# Antibody Fv edits against a bacterial DUF523 domain-containing protein

Target, DUF523 domain-containing protein: MIAVSACLLGFNCRYDGKCKKNSALIKLLKSEKILPICPEELGGLSTPRAPSNLVEGNGFDVLDGNAKVINSYGDDNTEAFIKGAYAVLDRIRKQKIKLCFLKDKSPSCGVGEKYLTGVTAALLIREGYIVEEFS

Starting Fv, numbered sequentially along each chain: VH: QVQLVQSGAEVKKPGASVKVSCKASGYTFTSYFIHWVRQAPGQGLEWMGYIYPRIGFTKYAQNFQDRVTMTRDTSISTAYMELSRLRSDDTAVYYCARFKDMREDSDDDDYWGQGTTVTVSS VL: DIVMSQSPSSLSASVGDRVTITCKSSQSLAANSGGKNLLAWYQQKPGKSPKLLIYWASTRASGVPDRFSGSGSGTDFTLTISSLQPEDFATYYCQQAIYRYTFGQGTKLEIK

Modelled complex:
């Protein structure tokens, strides 16, 4: 079983209410069991919602209490992002999952090849899961 | 008994390609990542990338991204590494390996192929 | 990519000596709140494949003698050989596995 960011699978769970369906990834995973994840919804945020950004650090810094997640209206979503990350971790631990395929350019899921590491990506890396990002 | 057996030594000219094989036995081939690691003469170990054989998913080290292709044939439990546009500094021993899974509390071990010497000379 | 730096590059020692080798990473290798560090140590003898010695920074792999020990956390790690034996003359590598994989440049341990 592979954990996958739900928006990559065509679920309309992004902040704007849309998805980023990745047809090549879906084809690659066609015979796999999939655990779809949306950390921001699991953290109690609505869809749609105001976009959020990491402030004062990356996802590792957020988990350590040294950074925040702030939306475009100035609301502090730090606790929601942390709650969502741990909810994802709880679901993954209940399954025999080694590999997580996450959406890039996400304050939750971005692995940080080109951008800041998201809160959920940071937690999963820190917990020792293999985490790779897709566009 | 887990075993990784690699193809024999190769001599290539600059600009050519080489394809090294790694035949696995003694375990479920599709359940474990296969890593490729090279070592130039007198130099350290250099991780090149991995393949997950069950789905063929690959990830490459950045400095090999443009020239390496990793594949597998699950019917014969064999992984392959192909390096293209060879140059003299690609002269090295190439290893396949199954690393210990540090993400699980298991009694598993690491396993390495015997290495394949690739010599690139004009 | 995570850069791994070993020190020293080479070392001469006598049988029975205590030897230490250090490894520093450019980023934390701590995997969880339980303190597991995704750092391994390998031994390689000339003409042979590498062999795992230590994983999780401090846990000996199966069959590895008690004279080998690992310590450290986060970014700073040490391999110690408490009483050097003739078969311990080899090159030693650290490896991170937290994000992709990288090896240190190696430490060649030679007979004095």
């Amino acid at each position: 079983m592979i954990a996958v960011s739900a928006c990559l699978l065509g679920f309309n769970c992004r902040y704007d209410g849309k998805c980023k369906k990745n047809s090549a990834l879906i084809k690659l995973l066609k015979s796999e069991k999939i655990l779809p994840i949306c950390p921001e919804e699991l953290g109690g945020l609505s869809t749609p919602r105001a976009p959020s950004n990491l402030v004062e650090g990356n996802g590792f810094d957020v988990l350590d209490g040294n950074a925040k997640v702030i939306n475009s209206y100035g609301d502090d979503n730090t606790e929601a992002f942390i709650k969502g990350a741990y909810a994802v971790l709880d679901r993954i631990r209940k399954q025999k999952i080694k590999l997580c395929f996450l959406k890039d350019k996400s304050p939750s899921c971005g692995v940080g090849e080109k951008y800041l590491t998201g809160v959920t990506a940071a937690l999963l890396i820190r917990e020792g899961y293999i985490v790779e990002e897709f566009s | 008994q887990v075993q990784l057996v690699q193809s024999g030594a190769e001599v290539k000219k600059p600009g050519a390609s080489v394809k090294v094989s790694c035949k696995a036995s003694g375990y479920t081939f599709t359940s474990y990542f296969i890593h490729w690691v090279r070592q130039a003469p007198g130099q350290g170990l250099e991780w090149m990338g991995y393949i997950y054989p069950r789905i063929g998913f690959t990830k490459y080290a950045q400095n090999f991204q443009d020239r390496v292709t990793m594949t597998r044939d699950t019917s014969i439990s064999t992984a392959y590494m192909e390096l293209s546009r060879l140059r003299s500094d690609d002269t090295a021993v190439y290893y396949c390996a199954r690393f210990k899974d540090m993400r699980e509390d298991s009694d598993d071990d690491d396993y390495w192929g015997q290495g394949t010497t690739v010599t690139v000379s004009s | 990519d995570i850069v791994m730096s070993q020190s020293p590059s080479s070392l001469s020692a006598s049988v029975g000596d205590r030897v230490t080798i250090t490894c520093k990473s450019s980023q934390s290798l701590a995997a969880n709140s339980g303190g597991k560090n995704l750092l391994a140590w390998y031994q390689q003898k000339p003409g042979k494949s590498p062999k795992l010695l230590i994983y999780w920074a401090s846990t000996r792999a199966s069959g590895v003698p008690d004279r080998f020990s690992g310590s450290g956390s986060g970014t700073d790690f040490t391999l110690t050989i408490s009483s050097l034996q003739p078969e311990d003359f080899a090159t030693y590598y650290c490896q991170q596995a937290i994000y992709r994989y990288t090896f240190g440049q190696g430490t060649k341990l030679e007979i004095k």

All structures and binding effects described here are computed, and none has been measured.

## VH R103Y

VH R103, in CDR-H3, lies against target G128, Y129 and I130 and hydrogen-bonds to the G128 backbone. With tyrosine, predicted affinity decreases sharply, so the starting design remains the parent sequence. The variant cannot be placed reliably on the target; a broad, rigid ring may not fit where flexible arginine does.

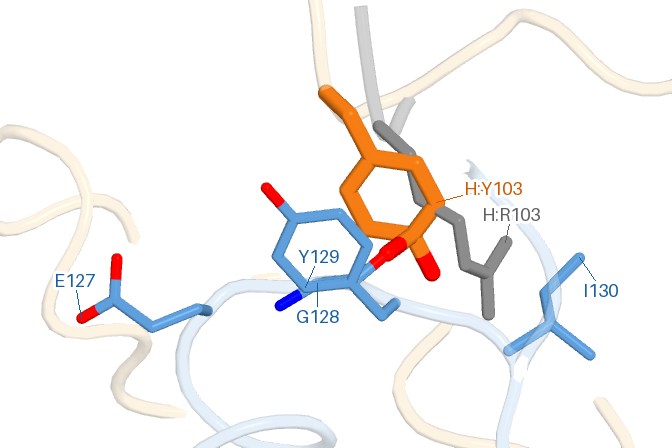
VH R103Y, with the old side chain gray, the new one orange, and target E127, G128, Y129 and I130 blue. Here and below, any dashes link polar atoms that lie close in one sampled model; the discussion ignores those that don't recur across predictions.

## VL S33T

VL S33, in CDR-L1, only grazes target E127. Threonine is predicted to be neutral and is not kept. It hydrogen-bonds to E127 through backbone and side chain, but serine offers the same groups, so the extra methyl probably adds little.

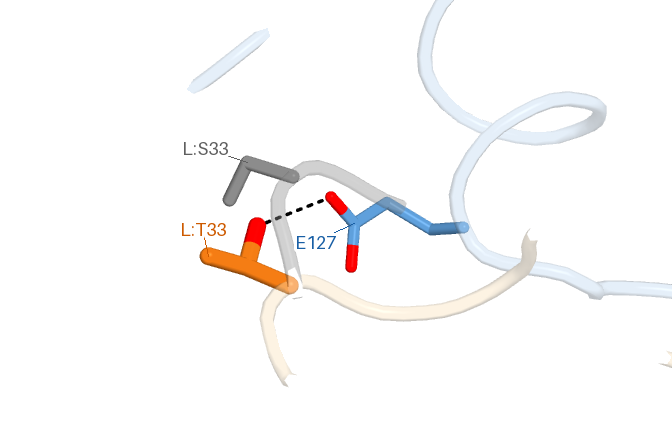
VL S33T beside target E127.

## VH I55P

VH I55, in CDR-H2, rests on target L28, E32 and F101. Proline is predicted to boost binding and enters the parent sequence. It keeps L28 and E32 while trading F101 for target I2 and L29. Elsewhere, VH S31 and F33 gain contacts with target K98, and VH R103 loses its bond to target G128. The constrained ring may reseat the loop on this largely hydrophobic patch.

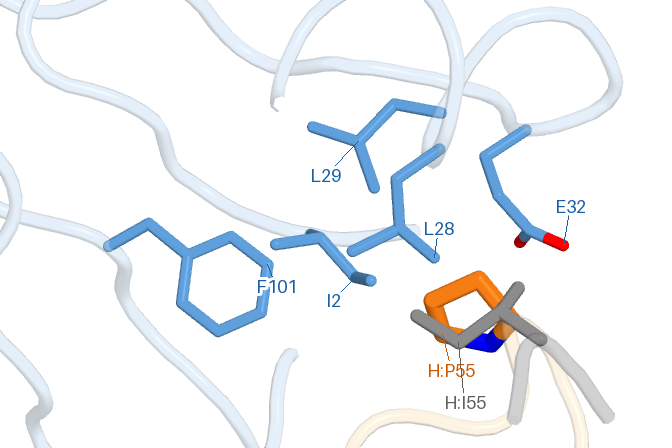
VH I55P among target I2, L28, L29, E32 and F101.

## VL A31Q

VL A31, in CDR-L1, makes marginal contact with target R126. Glutamine leaves predicted affinity about the same and is dropped. It meets target E127 and hydrogen-bonds to its backbone, but VL L38 leaves target R126, so gains and losses may cancel.

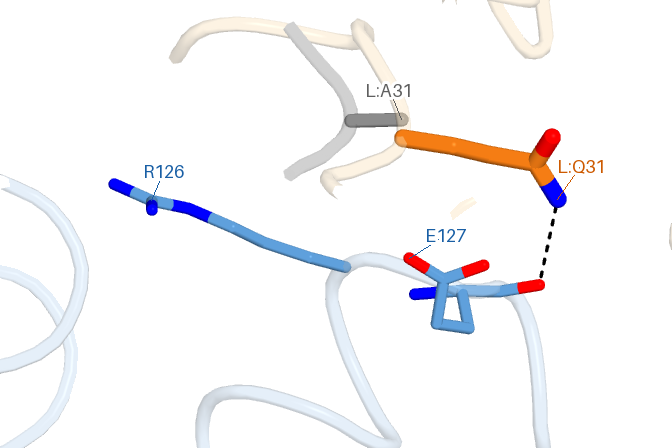
VL A31Q near target R126 and E127.

## VH Y52A, P55N and F57M

In CDR-H2, VH Y52 covers target L99, VH P55 touches target I2, L28, L29 and E32, and VH F57 meets target F101, E132 and F134. Together the edits are predicted to be strongly deleterious, and the parent sequence stands. No dependable complex emerges. Removing two aromatic rings and adding a polar amide probably strips hydrophobic contact, though no single edit can be blamed.

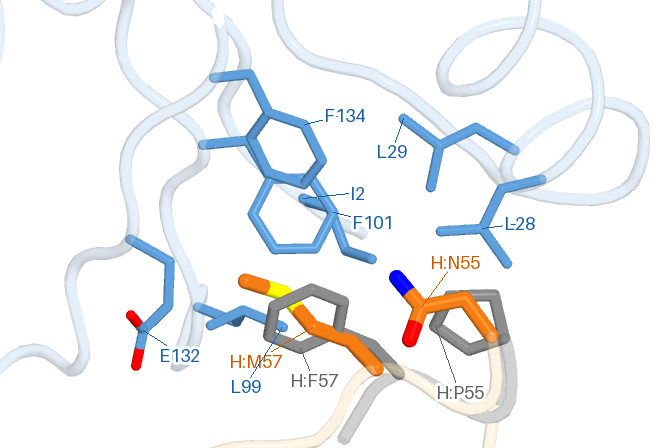
VH F57M and P55N laid onto the parent's pose, with target I2, L28, F101, E132 and F134.

## VH R54Q

VH R54, in CDR-H2, forms a salt bridge with target E32. The edit is predicted to be neutral, and arginine stays. Glutamine still touches E32 and hydrogen-bonds to it, suggesting that the positive charge is dispensable.

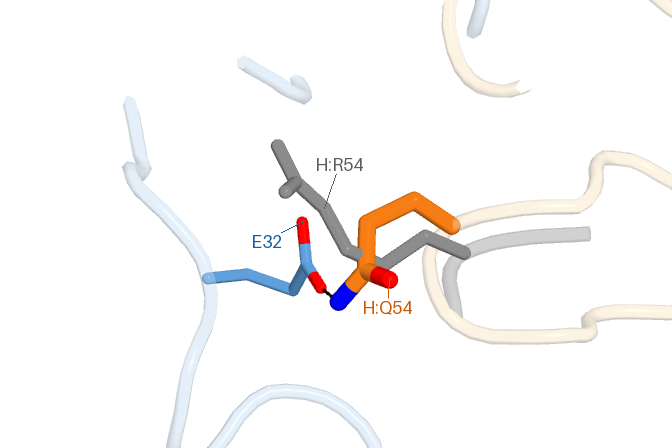
VH R54Q beside target E32.

## VH D101E

VH D101, in CDR-H3, scarcely reaches target K98 in the parent sequence. Predicted affinity increases with glutamate, which is carried forward. It lies against K98 and forms a salt bridge, probably because one more methylene brings the same charge within comfortable reach.

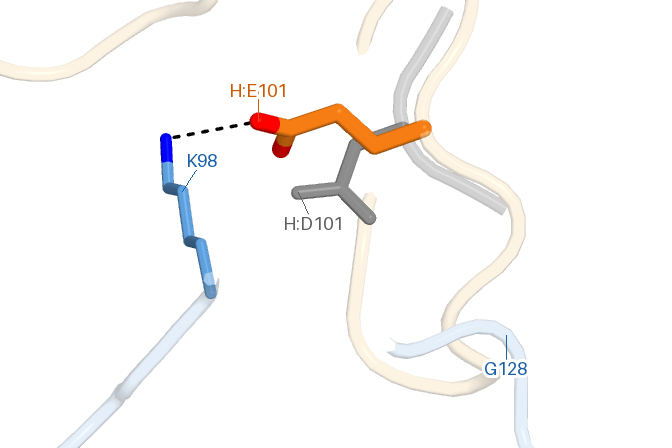
VH D101E with target K98 and G128.

## VH Y52E

The ring of VH Y52 sits on target L99. Glutamate is predicted to diminish binding greatly and is discarded. The binding mode becomes uncertain; a carboxylate is probably a poor partner for leucine, and may also repel nearby target E132.

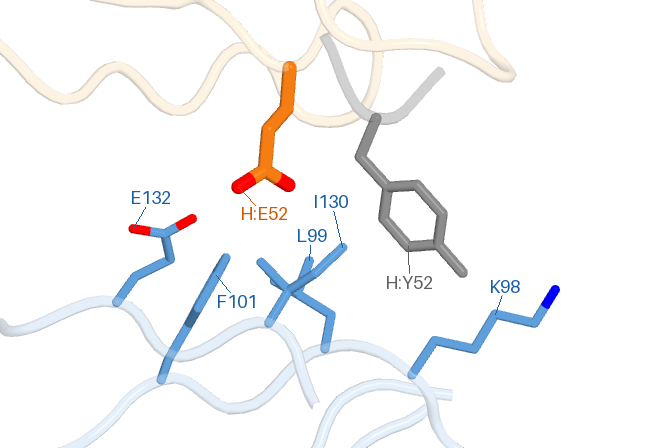
VH Y52E with target K98, L99, F101, I130 and E132.

## VL N32P

VL N32, in CDR-L1, lightly brushes target L63 and R126. Predicted affinity hardly moves with proline, so asparagine stays. Proline contacts target L123 and R126, and the VL A30 backbone gains a hydrogen bond to R126. These added contacts do not explain the lack of benefit.

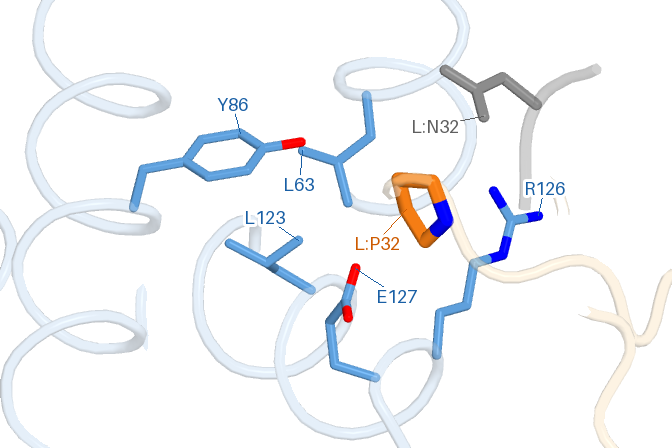
VL N32P, with the parent laid onto the variant's pose, near target L63, L123 and R126.

## VH Y52D

Aspartate replaces the VH tyrosine that covers target L99. Predicted affinity decreases steeply, and tyrosine is retained. Again no trustworthy complex results. The two acidic edits suggest that this site needs nonpolar bulk, tolerates negative charge poorly, or both.

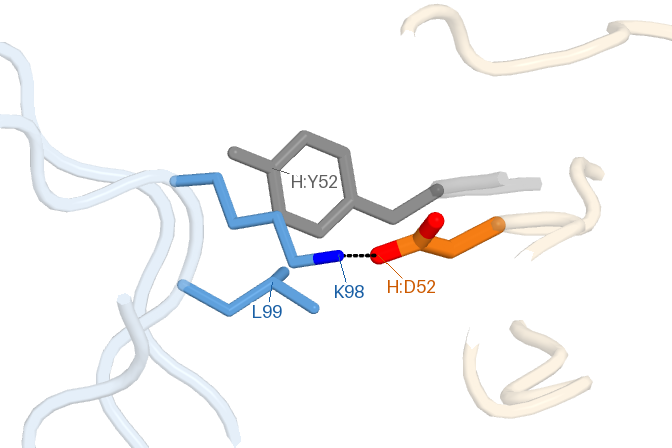
VH Y52D near target K98 and L99.

## VH P55I, R103T and E104P

VH P55 contacts target I2, L28 and E32. VH R103 now lies against target Y129 and the like-charged K98, while VH E104 pairs with target R93 but sits near the like-charged E127. The combination is predicted to be beneficial and becomes the parent sequence.

The restored VH I55 adds target F101, VH T103 rests on target G128 and Y129, and VH P104 meets target R93, E127 and Y129. VH D105 takes over the salt bridge to R93. Less charge repulsion and fuller hydrophobic packing may both contribute, but no edit is isolated.

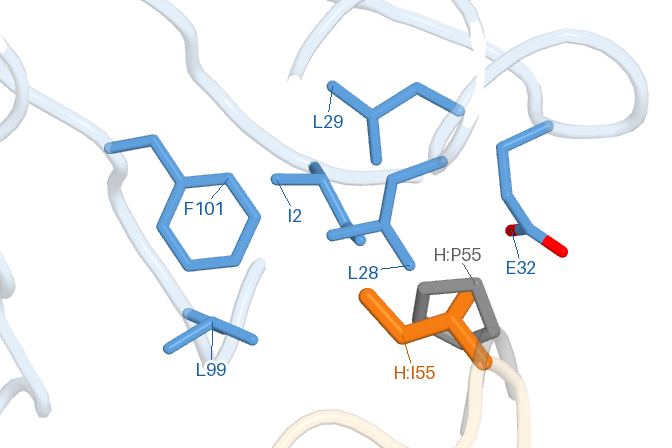
VH P55I among target I2, L28, E32 and F101.

## VH R54H, T103Q and P104W

VH R54 pairs with target E32, while VH T103 and P104 together cover target R93, E127, G128 and Y129. These edits are predicted to diminish binding and are not adopted. Histidine hydrogen-bonds to E32 and glutamine keeps threonine's partners, but tryptophan shifts to target K96, I97 and K98. VH D105 loses its salt bridge to target R93, perhaps because the large ring displaces the loop, although the other edits may share responsibility.

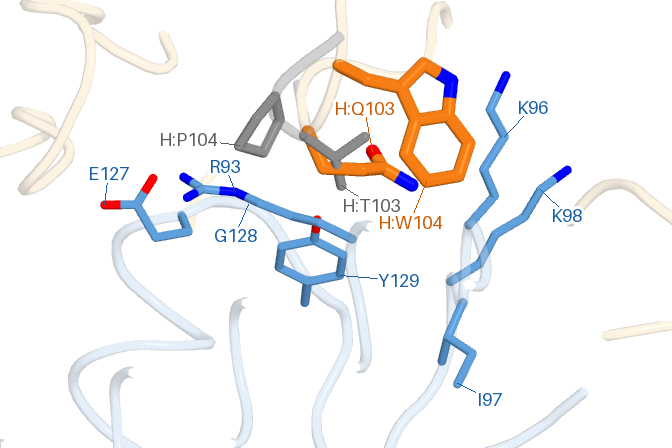
VH P104W and T103Q with target R93, K96, I97, K98, G128 and Y129.

## VL A31Y

VL A31 just reaches target R126 and E127. Tyrosine is predicted to be deleterious, so alanine remains. The ring lies against both residues, but VL N32 loses its backbone bond to E127 and VH R54 its salt bridge to target E32. Accommodating the ring may shift the whole Fv.

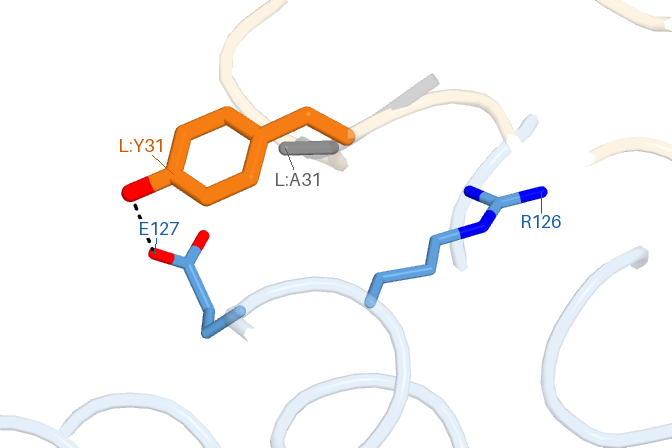
VL A31Y beside target R126 and E127.

## VH R54K, T103R and P104E

VH R54 pairs with target E32, VH T103 touches target G128 and Y129, and VH P104 touches target R93, E127 and Y129. The set is predicted to be neutral, leaving the parent sequence unchanged. Lysine contacts E32 without a salt bridge, arginine returns beside target K98, and glutamate reclaims R93 from VH D105 while sitting near E127. Both like-charge pairings return at no evident net cost, which cautions against crediting their removal for the earlier gain.

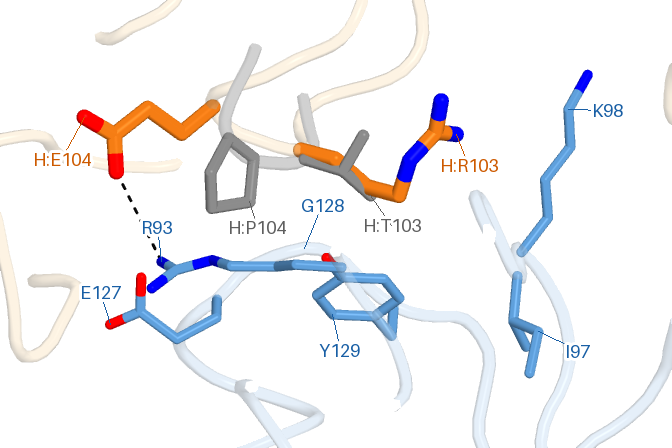
VH T103R and P104E with target R93, K98, E127 and Y129.

## VH T103R and P104Y with VL I98F

VH T103 and P104 cover target R93 and E127 through Y129, and VL I98, in CDR-L3, rests on target I125 and R126. A large decrease in predicted affinity rules this variant out. Phenylalanine keeps isoleucine's partners and arginine hydrogen-bonds to the target G128 backbone, but tyrosine touches only target K96. VH I55 also loses target I2 and E32. Added bulk may unseat the interface, though the edits' effects cannot be separated.

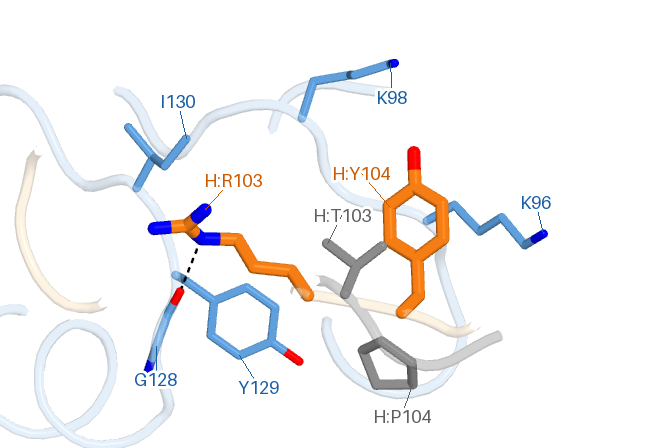
VH T103R and P104Y, with the parent laid onto the variant's pose, near target K96, G128, Y129 and I130.

## VH F57W and T103I with VL R100K

VH F57 contacts target F101, E132 and F134, and VH T103 contacts target G128 and Y129. VL R100, in CDR-L3, forms salt bridges with target E113 and E132. The variant is predicted to diminish binding severely and is set aside. Tryptophan adds target L28, but isoleucine loses G128 and lysine finds no stable partner. The lost salt bridges are a plausible cause, untested in isolation.

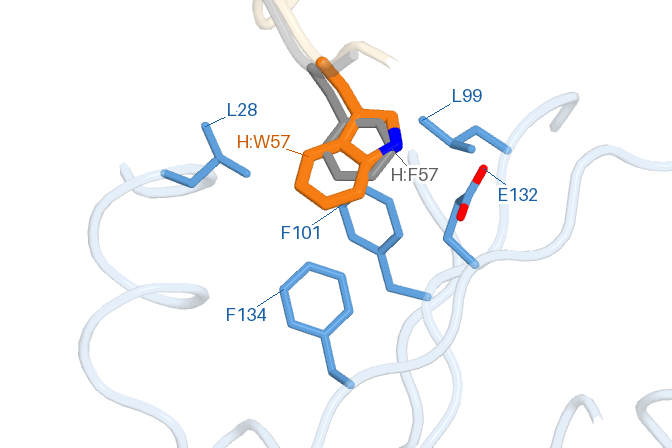
VH F57W among target L28, L99, F101, E132 and F134.

## VL I98L

VL I98 leans on target I125 and R126. Predicted affinity is essentially unchanged with leucine, and isoleucine is kept. Leucine touches the same residues, probably because its size and hydrophobicity are so similar.

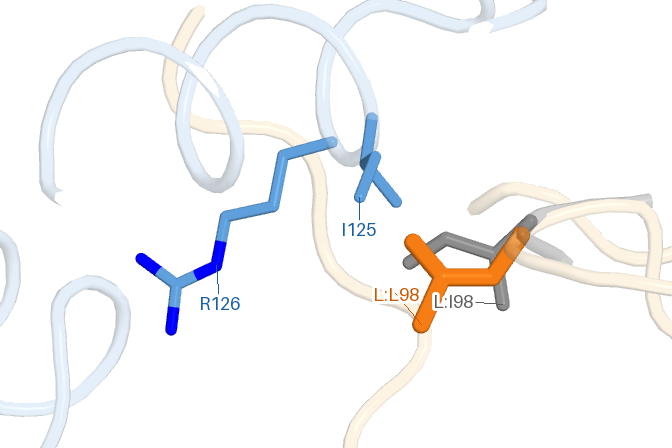
VL I98L beside target I125 and R126.

## The resulting design: VH D101E, R103T and E104P

The best design overall: VH: QVQLVQSGAEVKKPGASVKVSCKASGYTFTSYFIHWVRQAPGQGLEWMGYIYPRIGFTKYAQNFQDRVTMTRDTSISTAYMELSRLRSDDTAVYYCARFKEMTPDSDDDDYWGQGTTVTVSS VL: DIVMSQSPSSLSASVGDRVTITCKSSQSLAANSGGKNLLAWYQQKPGKSPKLLIYWASTRASGVPDRFSGSGSGTDFTLTISSLQPEDFATYYCQQAIYRYTFGQGTKLEIK

Its predicted affinity is far higher than that of the starting Fv, and its interface is modelled with confidence. All lasting edits lie in CDR-H3, since VH position 55 returns to isoleucine.

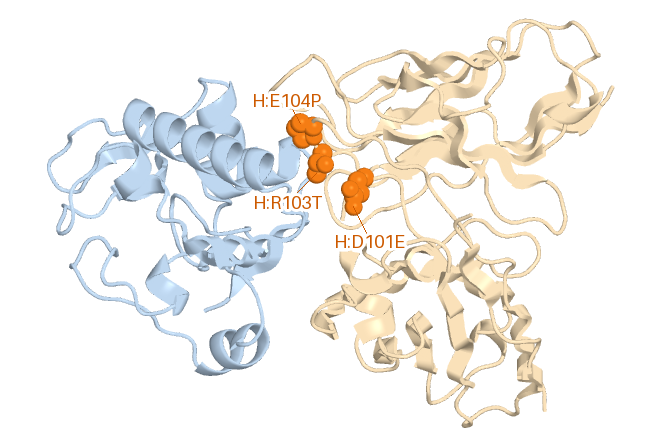
The final complex, with the target pale blue, the Fv pale orange, and VH D101E, R103T and E104P as orange spheres.

## What this target wants from a binder

The predictions favor nonpolar cover for target I2, L28, L99, F101, I130 and F134, supplied by aromatic VH F33, Y50, Y52 and F57 and by isoleucine or proline at VH 55. Isoleucine or leucine at VL 98 suits target I125.

Around this patch they favor complementary charges: VH E101 reaching target K98, VH D105 facing target R93, and VH K59 and VL R100 facing target E113 and E132. VH 54 accepts arginine or glutamine opposite target E32. Compact VH T103 and P104 fit against target Y129, although arginine and glutamate do about as well alongside VH K54.

The predictions argue against acidic residues at VH 52 and tyrosine at VH 103 or VL 31. Large aromatics at VH 104 and lysine at VL 100 are also suspect, though only from combined edits. Extra CDR-L1 contacts bring no predicted gain in the variants tried.